Designing a minibinder for an HTH arsR-type domain-containing protein

The target is an HTH arsR-type domain-containing protein from Pseudomonadota.

Target sequence: MSTKSDILDLLRRQPLTVAQLCERLGVTRNAVNVQLKQLEAEGLVRRGTQKERGVVGKPPSTFEAAPGSEDIASAAYRAVLLAVLSATKATSGPETLRDILEKAGRGLAASLDDTGPRDFDSRLRKAMAMVDALGASTEAVPQPGGIMVRNYSCPVGGAVREEPCVCEAMAAFFSEATGCPASEYCLREDRLICQYFIRTDLPVA

Starting binder: GHGAAKRLIARVARQFGASVARLEPLLERFMAVGTDSEEQRERHFQQYLRWAARRAKSAETLELLMRALVEAHERQHNQ

Backbone model:
């Protein structure tokens, strides 16, 4: 199953017209157009216009890999992440790994937009939006003493199953983003559900 | 039992010039209630202690924050 994959590989190397894609792949224009429509909808490819010197009339449309589309190869990222976590734990021990992951989670929160309202709900909304933009599907569920943030689509789920400390990094992220203490309640036994309880029932300093 | 949490207590106590004897009873109280596994409760305590250590400016404030956290935890689980 490779026409879609082959198109993307070619377009990562240089912009091409539909005619050029057809020629290189040996497929019909209809087959290429169907796949290009799909790739555009997925944000992997975008349109451009090939400029040709001395050509009168409308130049043929070119397509190219969308900026940032190289980051969608999640299997490679998963393998490298797991290798780094394993090497860190083997070299420095599980306590150091936890310290590093907590710092990483807090560091991720530092990239949140710090402008606008600073109330808890506004800060939580921004934090959830950032995680959703990374591929999560989060919801906030009120509970006694605070808010449970549930993520039904963890973009790093494979890493979470292999190294549960990754959930602690995300708890640290939500804690830093909201200023409130947070703890992880991730369910890993069957379907992975990443959950973070954020306490709002403590005195504010 | 609870080695990781006790090591974190020792590290935080040194950071603030605080006594381990003031923090360890809070760990014991925290672990005594709740339906989560012992491993989960130990992790939650550590997460809360790290949060308190980042927020507190003195040993006294650290102890007050941790006491408030433990009391809230106990209320949640109907001590």
């Amino acid at each position: 199953m490779s026409t879609k994959s082959d198109i993307l590989d070619l377009l990562r190397r240089q912009p091409l017209t539909v005619a050029q894609l057809c020629e290189r792949l040996g497929v019909t224009r209809n087959a290429v157009n169907v796949q290009l429509k799909q790739l555009e909808a997925e944000g992997l490819v975008r349109r451009g216009t090939q400029k040709e010197r001395g050509v009168v009339g409308k130049p043929p449309s070119t397509f190219e890999a969308a900026p940032g589309s190289e980051d969608i190869a999640s299997a490679a990222y998963r393998a490298v992440l797991l290798a780094v976590l394993s090497a860190t734990k083997a070299t420095s021990g599980p306590e150091t790994l936890r310290d590093i992951l907590e710092k990483a989670g807090r560091g991720l929160a530092a990239s949140l937009d710090d402008t606008g309202p600073r109330d808890f709900d506004s800060r939580l909304r921004k934090a959830m939006a950032m995680v959703d933009a990374l591929g999560a599907s989060t919801e906030a569920v009120p509970q006694p003493g605070g808010i449970m943030v549930r993520n039904y689509s963890c973009p790093v789920g494979g890493a979470v199953r292999e190294e549960p400390c990754v959930c602690e990094a995300m708890a640290a992220f939500f804690s830093e983003a909201t200023g409130c203490p947070a703890s992880e309640y991730c369910l890993r036994e069957d379907r992975l559900i990443c959950q973070y309880f954020i306490r709002t029932d403590l005195p504010v300093a | 039992g609870h080695g990781a949490a006790k090591r974190l207590i020792a590290r935080v106590a040194r950071q603030f010039g605080a006594s381990v004897a003031r923090l360890e009873p809070l760990l014991e109280r925290f672990m005594a209630v709740g339906t989560d596994s012992e491993e989960q409760r130990e992790r939650h305590f550590q997460q809360y202690l790290r949060w308190a250590a980042r927020r507190a400016k003195s040993a006294e404030t650290l102890e007050l924050l941790m006491r408030a956290l433990v009391e809230a935890h106990e209320r949640q689980h109907n001590q």

All structures and binding outcomes here are computer predictions, not measurements.

The starting binder is the first reference, the best design so far. What does A4V/Y48K/L69M do to it? Binder A4 in helix 1 grazes target E95, Y48 in helix 3 lies against target P181, S183 and R199 and hydrogen-bonds to S183, and L69 in helix 4 touches target P181 and L202.

Prediction: Binding is greatly reduced, and the variant has no reliable placement. Disturbed packing around target P181 is a plausible cause.

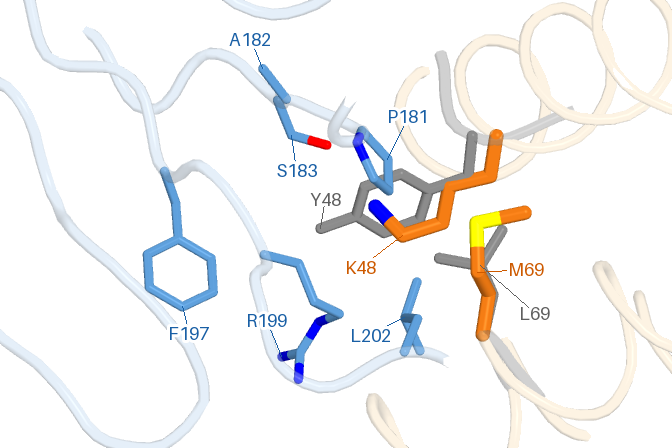
Y48K and L69M near target P181, S183, R199 and L202, with old side chains gray, new ones orange and target residues blue. The close-ups each come from a single predicted structure, whose polar contacts are dashed; only those that persist from model to model count as bonds in the text.

How does R43Y/R50Y/R54Q fare? These helix 3 arginines form salt bridges: R43 with target E168 and E184, R50 with D99 and E102, and R54 with E176.

Prediction: The modelled interface deteriorates. The tyrosines pack against the target and Q54 touches target R106, but the salt bridges vanish, suggesting that this acidic surface prefers positive partners.

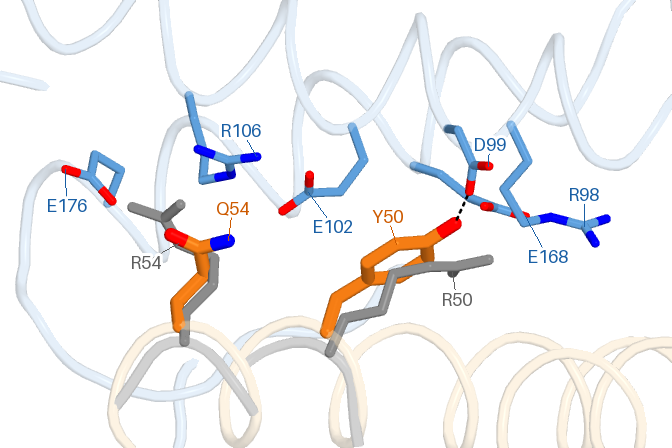
R50Y and R54Q near target D99, E102, R106 and E176.

What follows from R7N/R11E/W51M? In helix 1, R7 and R11 pair with target E95 and D99. W51 in helix 3 rests on target C180, P181 and L202 and hydrogen-bonds to the G179 backbone.

Prediction: The combination is predicted to be very harmful, leaving no dependable binding position. Lost charge pairing and the missing ring could both contribute.

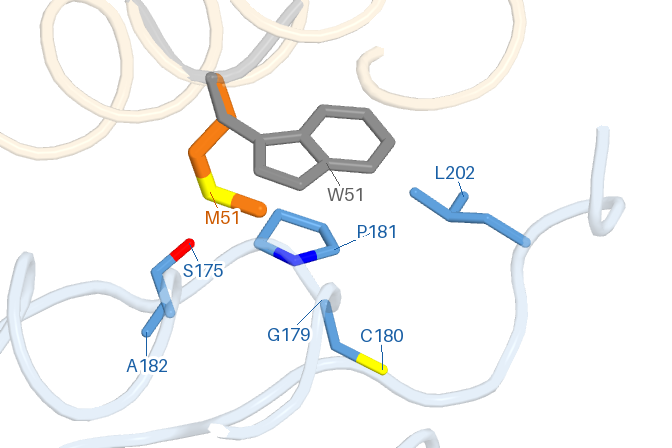
W51M, overlaid on the reference pose, near target G179, C180, P181 and L202.

What about H44N/W51F? H44 in helix 3 touches target S183 and Y185 and hydrogen-bonds to the E184 backbone, much as W51 does to G179.

Prediction: Modelled binding is reduced. Much of the packing survives, but both backbone hydrogen bonds go, and F51 no longer reaches target L202. Phenylalanine lacks tryptophan's ring NH, which may explain part of the loss.

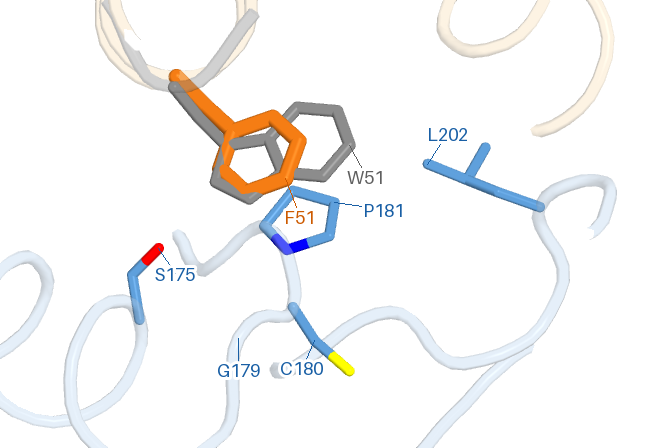
W51F near target G179, C180, P181 and L202.

Does P25E/T61E matter? P25 in helix 2 and T61 in helix 4 make no lasting contact with the target.

Prediction: Expected binding is essentially unchanged, and the reference stays. Both glutamates also remain clear of the target, which probably explains the tolerance.

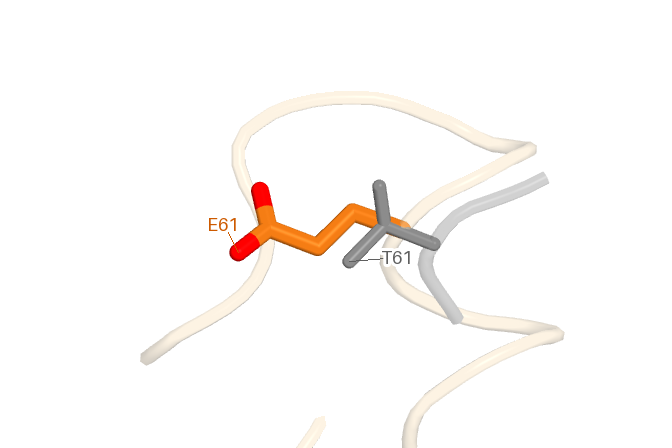
T61E, with no target residue near enough to show.

What is the effect of D36E/Q76K? D36, in a binder loop, brushes target Y185, while Q76 in helix 4 hydrogen-bonds to target R199.

Prediction: The pair is predicted to be harmless but is not adopted. E36 packs against Y185, and K76 trades R199 for target Q143 and F197, apparently an even exchange.

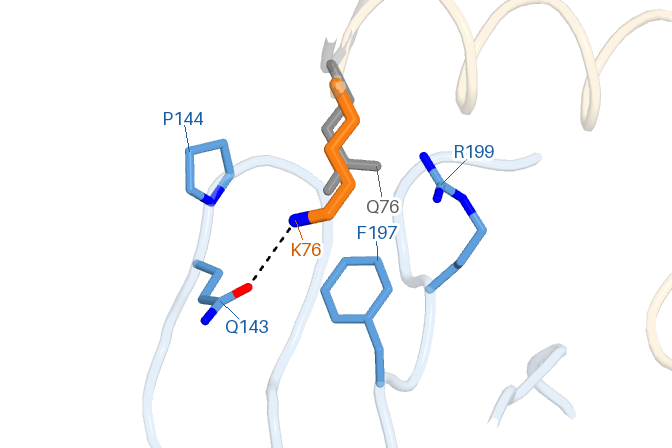
Q76K near target Q143, F197 and R199.

How does A4K/R50K compare? A4 only skims target E95, whereas R50 pairs with target D99 and E102.

Prediction: The modelled interface holds about level, so the reference stands. K4 lies near positive target R98 without evident cost. K50 keeps both salt bridges, suggesting that either basic residue serves there.

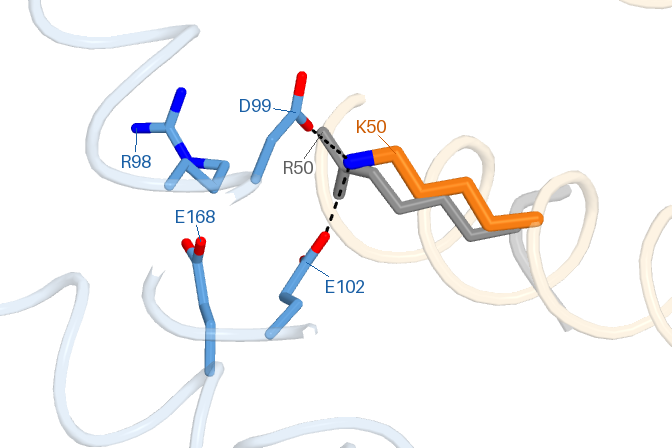
R50K near target R98, D99, E102 and E168.

What happens with R43W/R75Q? R43 pairs with target E168 and E184, and R75 in helix 4 has only marginal contact with target D201.

Prediction: Binding is expected to be reduced. Q75 has no stable contact, while W43 packs against target R98, C165, E168 and E184 and hydrogen-bonds to E184. Bulk seems a poor replacement for charge, although binder W51 and R54 also lose their links to target G179 and E176.

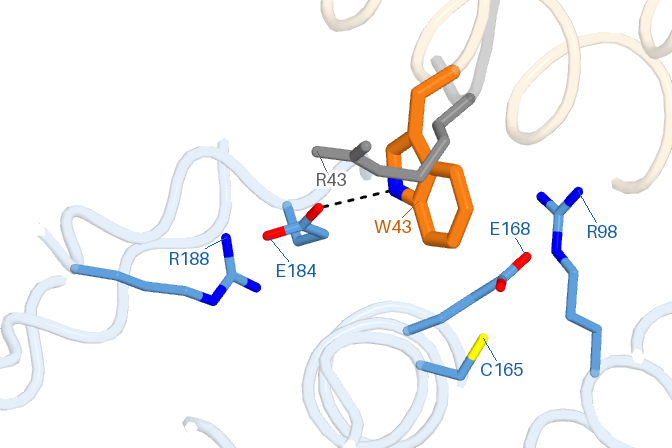
R43W near target R98, C165, E168 and E184.

Where does A4K/Y48D lead? A4 sits at the edge of the interface, and the Y48 ring covers target P181, S183 and R199.

Prediction: The modelled interface deteriorates. K4 makes no lasting contact. D48 forms a salt bridge with R199, but the ring's packing and hydrogen bond disappear, as does binder W51's bond to target G179. Since A4K was tolerated alongside R50K, Y48D is the likelier cause.

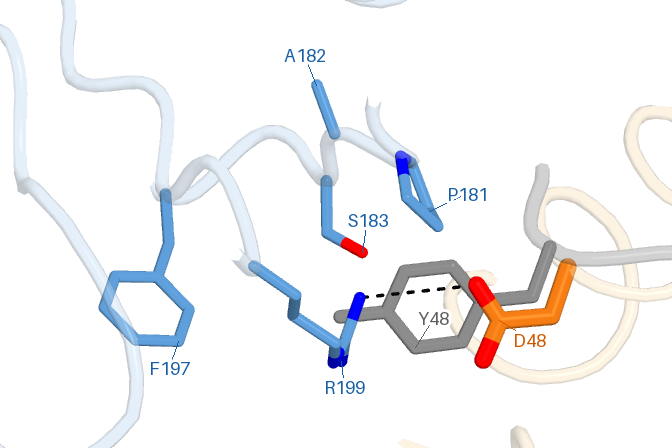
Y48D near target P181, S183 and R199.

What comes of Q40R/R50K/A68Q? Q40 in helix 3 has no consistent target partner, R50 pairs with target D99 and E102, and A68 in helix 4 touches target P203.

Prediction: Modelled binding is improved, and this variant becomes the reference. K50 and Q68 keep their predecessors' partners. R40 pairs with target E184, packs against Y185 and hydrogen-bonds to the C186 backbone, despite nearby positive R188. These additions may explain the gain, though no variant tests Q40R alone.

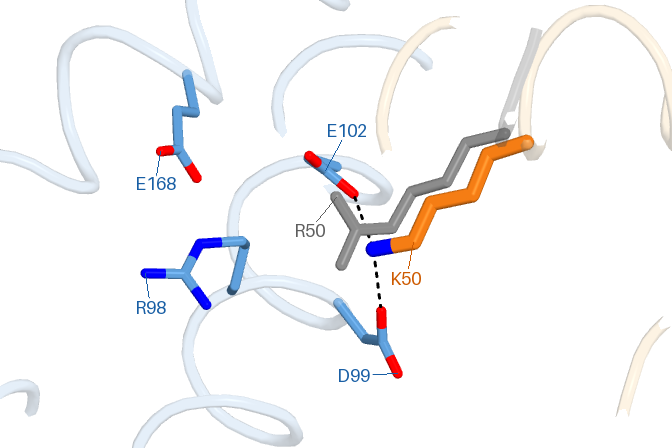
R50K near target R98, D99, E102 and E168.

How does the new reference respond to R11V/R43A/A72V? R11 pairs with target D99, R43 pairs with E168 and E184, and A72 in helix 4 rests against R199.

Prediction: These substitutions are predicted to be harmful. V72 extends its packing to target D201 and L202, but V11 loses contact and A43 scarcely reaches E168. The missing salt bridges probably outweigh the extra packing.

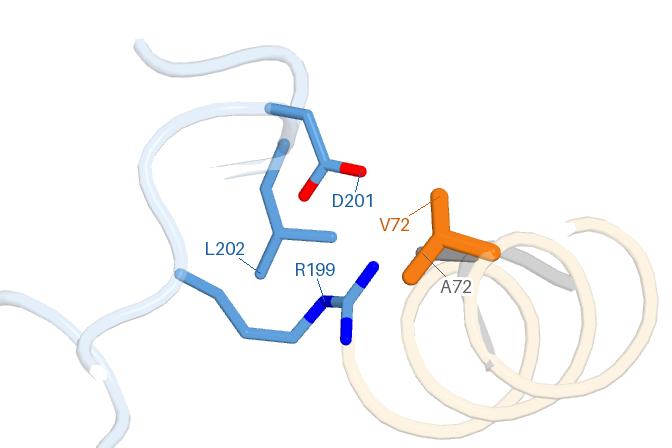
A72V near target R199, D201 and L202.

What does R40N/R43E/R54L do? R40 and R43 share target E184, R43 also pairs with E168, and R54 pairs with target E176 while lying against R106.

Prediction: Expected binding is reduced. N40 loses contact, and L54 keeps only the R106 packing. E43 pairs with target R98 but faces the negative E168 and E184, so repulsion may add to the cost of the lost salt bridges.

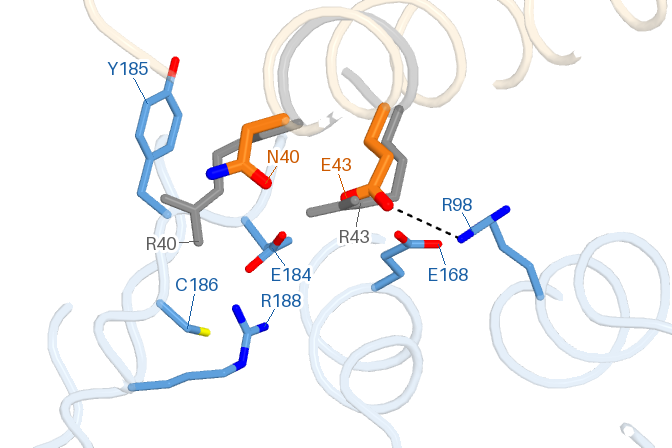
R43E and R40N near target R98, E168, E184 and Y185.

And R40S/R55L/L69F? R40 engages target E184, Y185 and C186, R55 in helix 3 hydrogen-bonds to the target G179 backbone, and L69 touches target P181 and L202.

Prediction: The modelled interface deteriorates sharply, and no trustworthy pose emerges. Lost polar contacts or crowding by the new ring could be responsible.

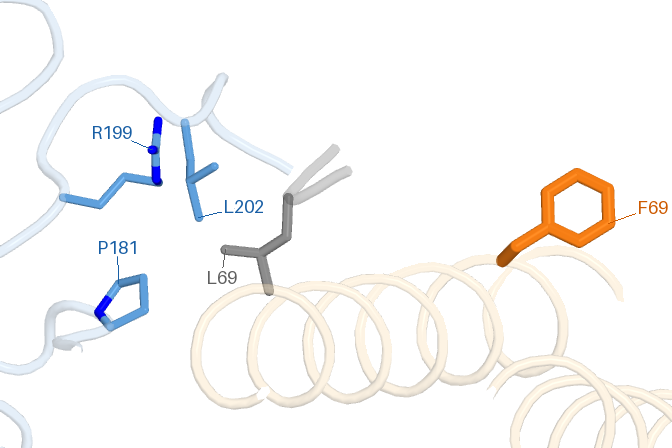
L69F, overlaid on the reference pose, near target P181, R199 and L202.

How does R7P/L69F turn out? R7 forms a salt bridge with target E95, and L69 sits against target P181 and L202.

Prediction: Binding is expected to be much reduced. P7 loses E95, and proline may distort helix 1. F69 touches target R199 and L202 but not P181, while binder W51 loses its contacts with target G179 and L202. The bulkier ring may unsettle the tryptophan, but its effect cannot be separated from the proline's.

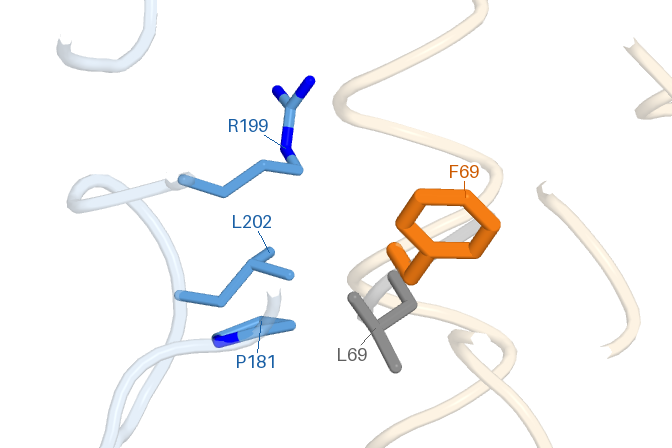
L69F near target P181, R199 and L202.

What results from Q47S/L69I? Q47 in helix 3 only brushes target E102, E168, A171 and A182 to E184, while L69 packs against target P181 and L202.

Prediction: The pair is predicted to be helpful and becomes the reference. S47 hydrogen-bonds to target R98, and I69 keeps L202. The backbone of binder R43 also bonds to R98, and binder Y48 gains contact with target A182. The smaller serine may let helix 3 settle more snugly, though either substitution could account for the gain.

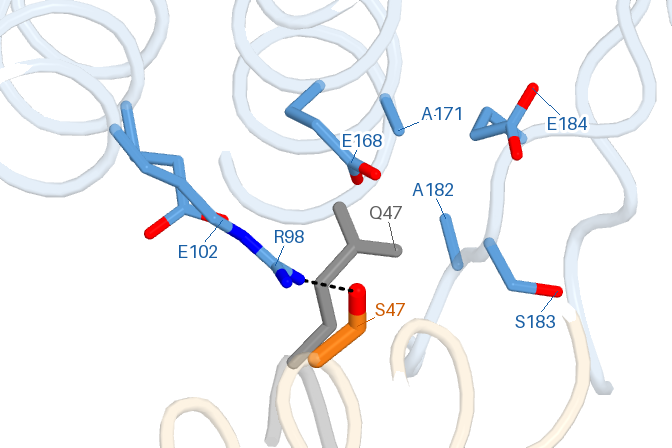
Q47S near target R98, E102, E168 and A182 to E184.

The best design overall carries Q40R/Q47S/R50K/A68Q/L69I. Its modelled interface is confident, and its predicted binding is greatly improved over the start.

Final binder: GHGAAKRLIARVARQFGASVARLEPLLERFMAVGTDSEERRERHFQSYLKWAARRAKSAETLELLMRQIVEAHERQHNQ

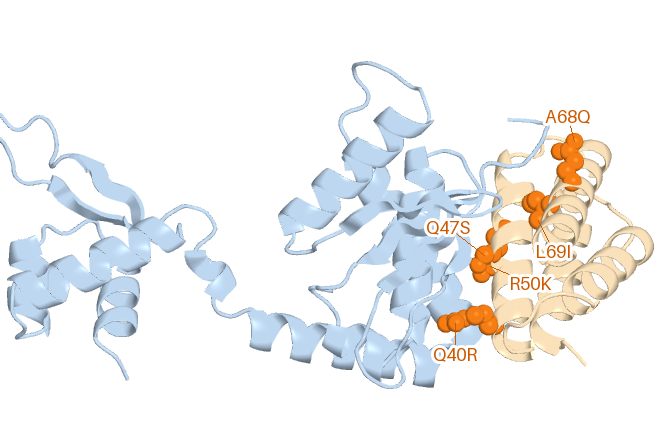
The final complex, with the target pale blue, the binder pale orange and side chains that differ from the start as orange spheres.

For this target, the predictions favor positive side chains facing its acidic residues: binder R7 and R11 at target E95 and D99, R40 and R43 at E184, with R43 also at E168, and lysine or arginine at binder position 50 for D99 and E102. Keeping binder R54 is also favored, although in the final model it packs against target R106 without the E176 salt bridge.

Along target G179 to Y185, they favor rings that both pack and hydrogen-bond, namely binder H44, Y48 and W51. Small, polar S47 suits target R98, and isoleucine or leucine at binder position 69 suits L202. Binder positions 4, 25, 36, 61 and 76 appear more tolerant.

The predictions argue against removing or reversing those positive charges, putting a charged residue at 48, shrinking W51, or placing methionine or phenylalanine at 69. Because every variant combines substitutions, each of these single-position preferences remains an inference.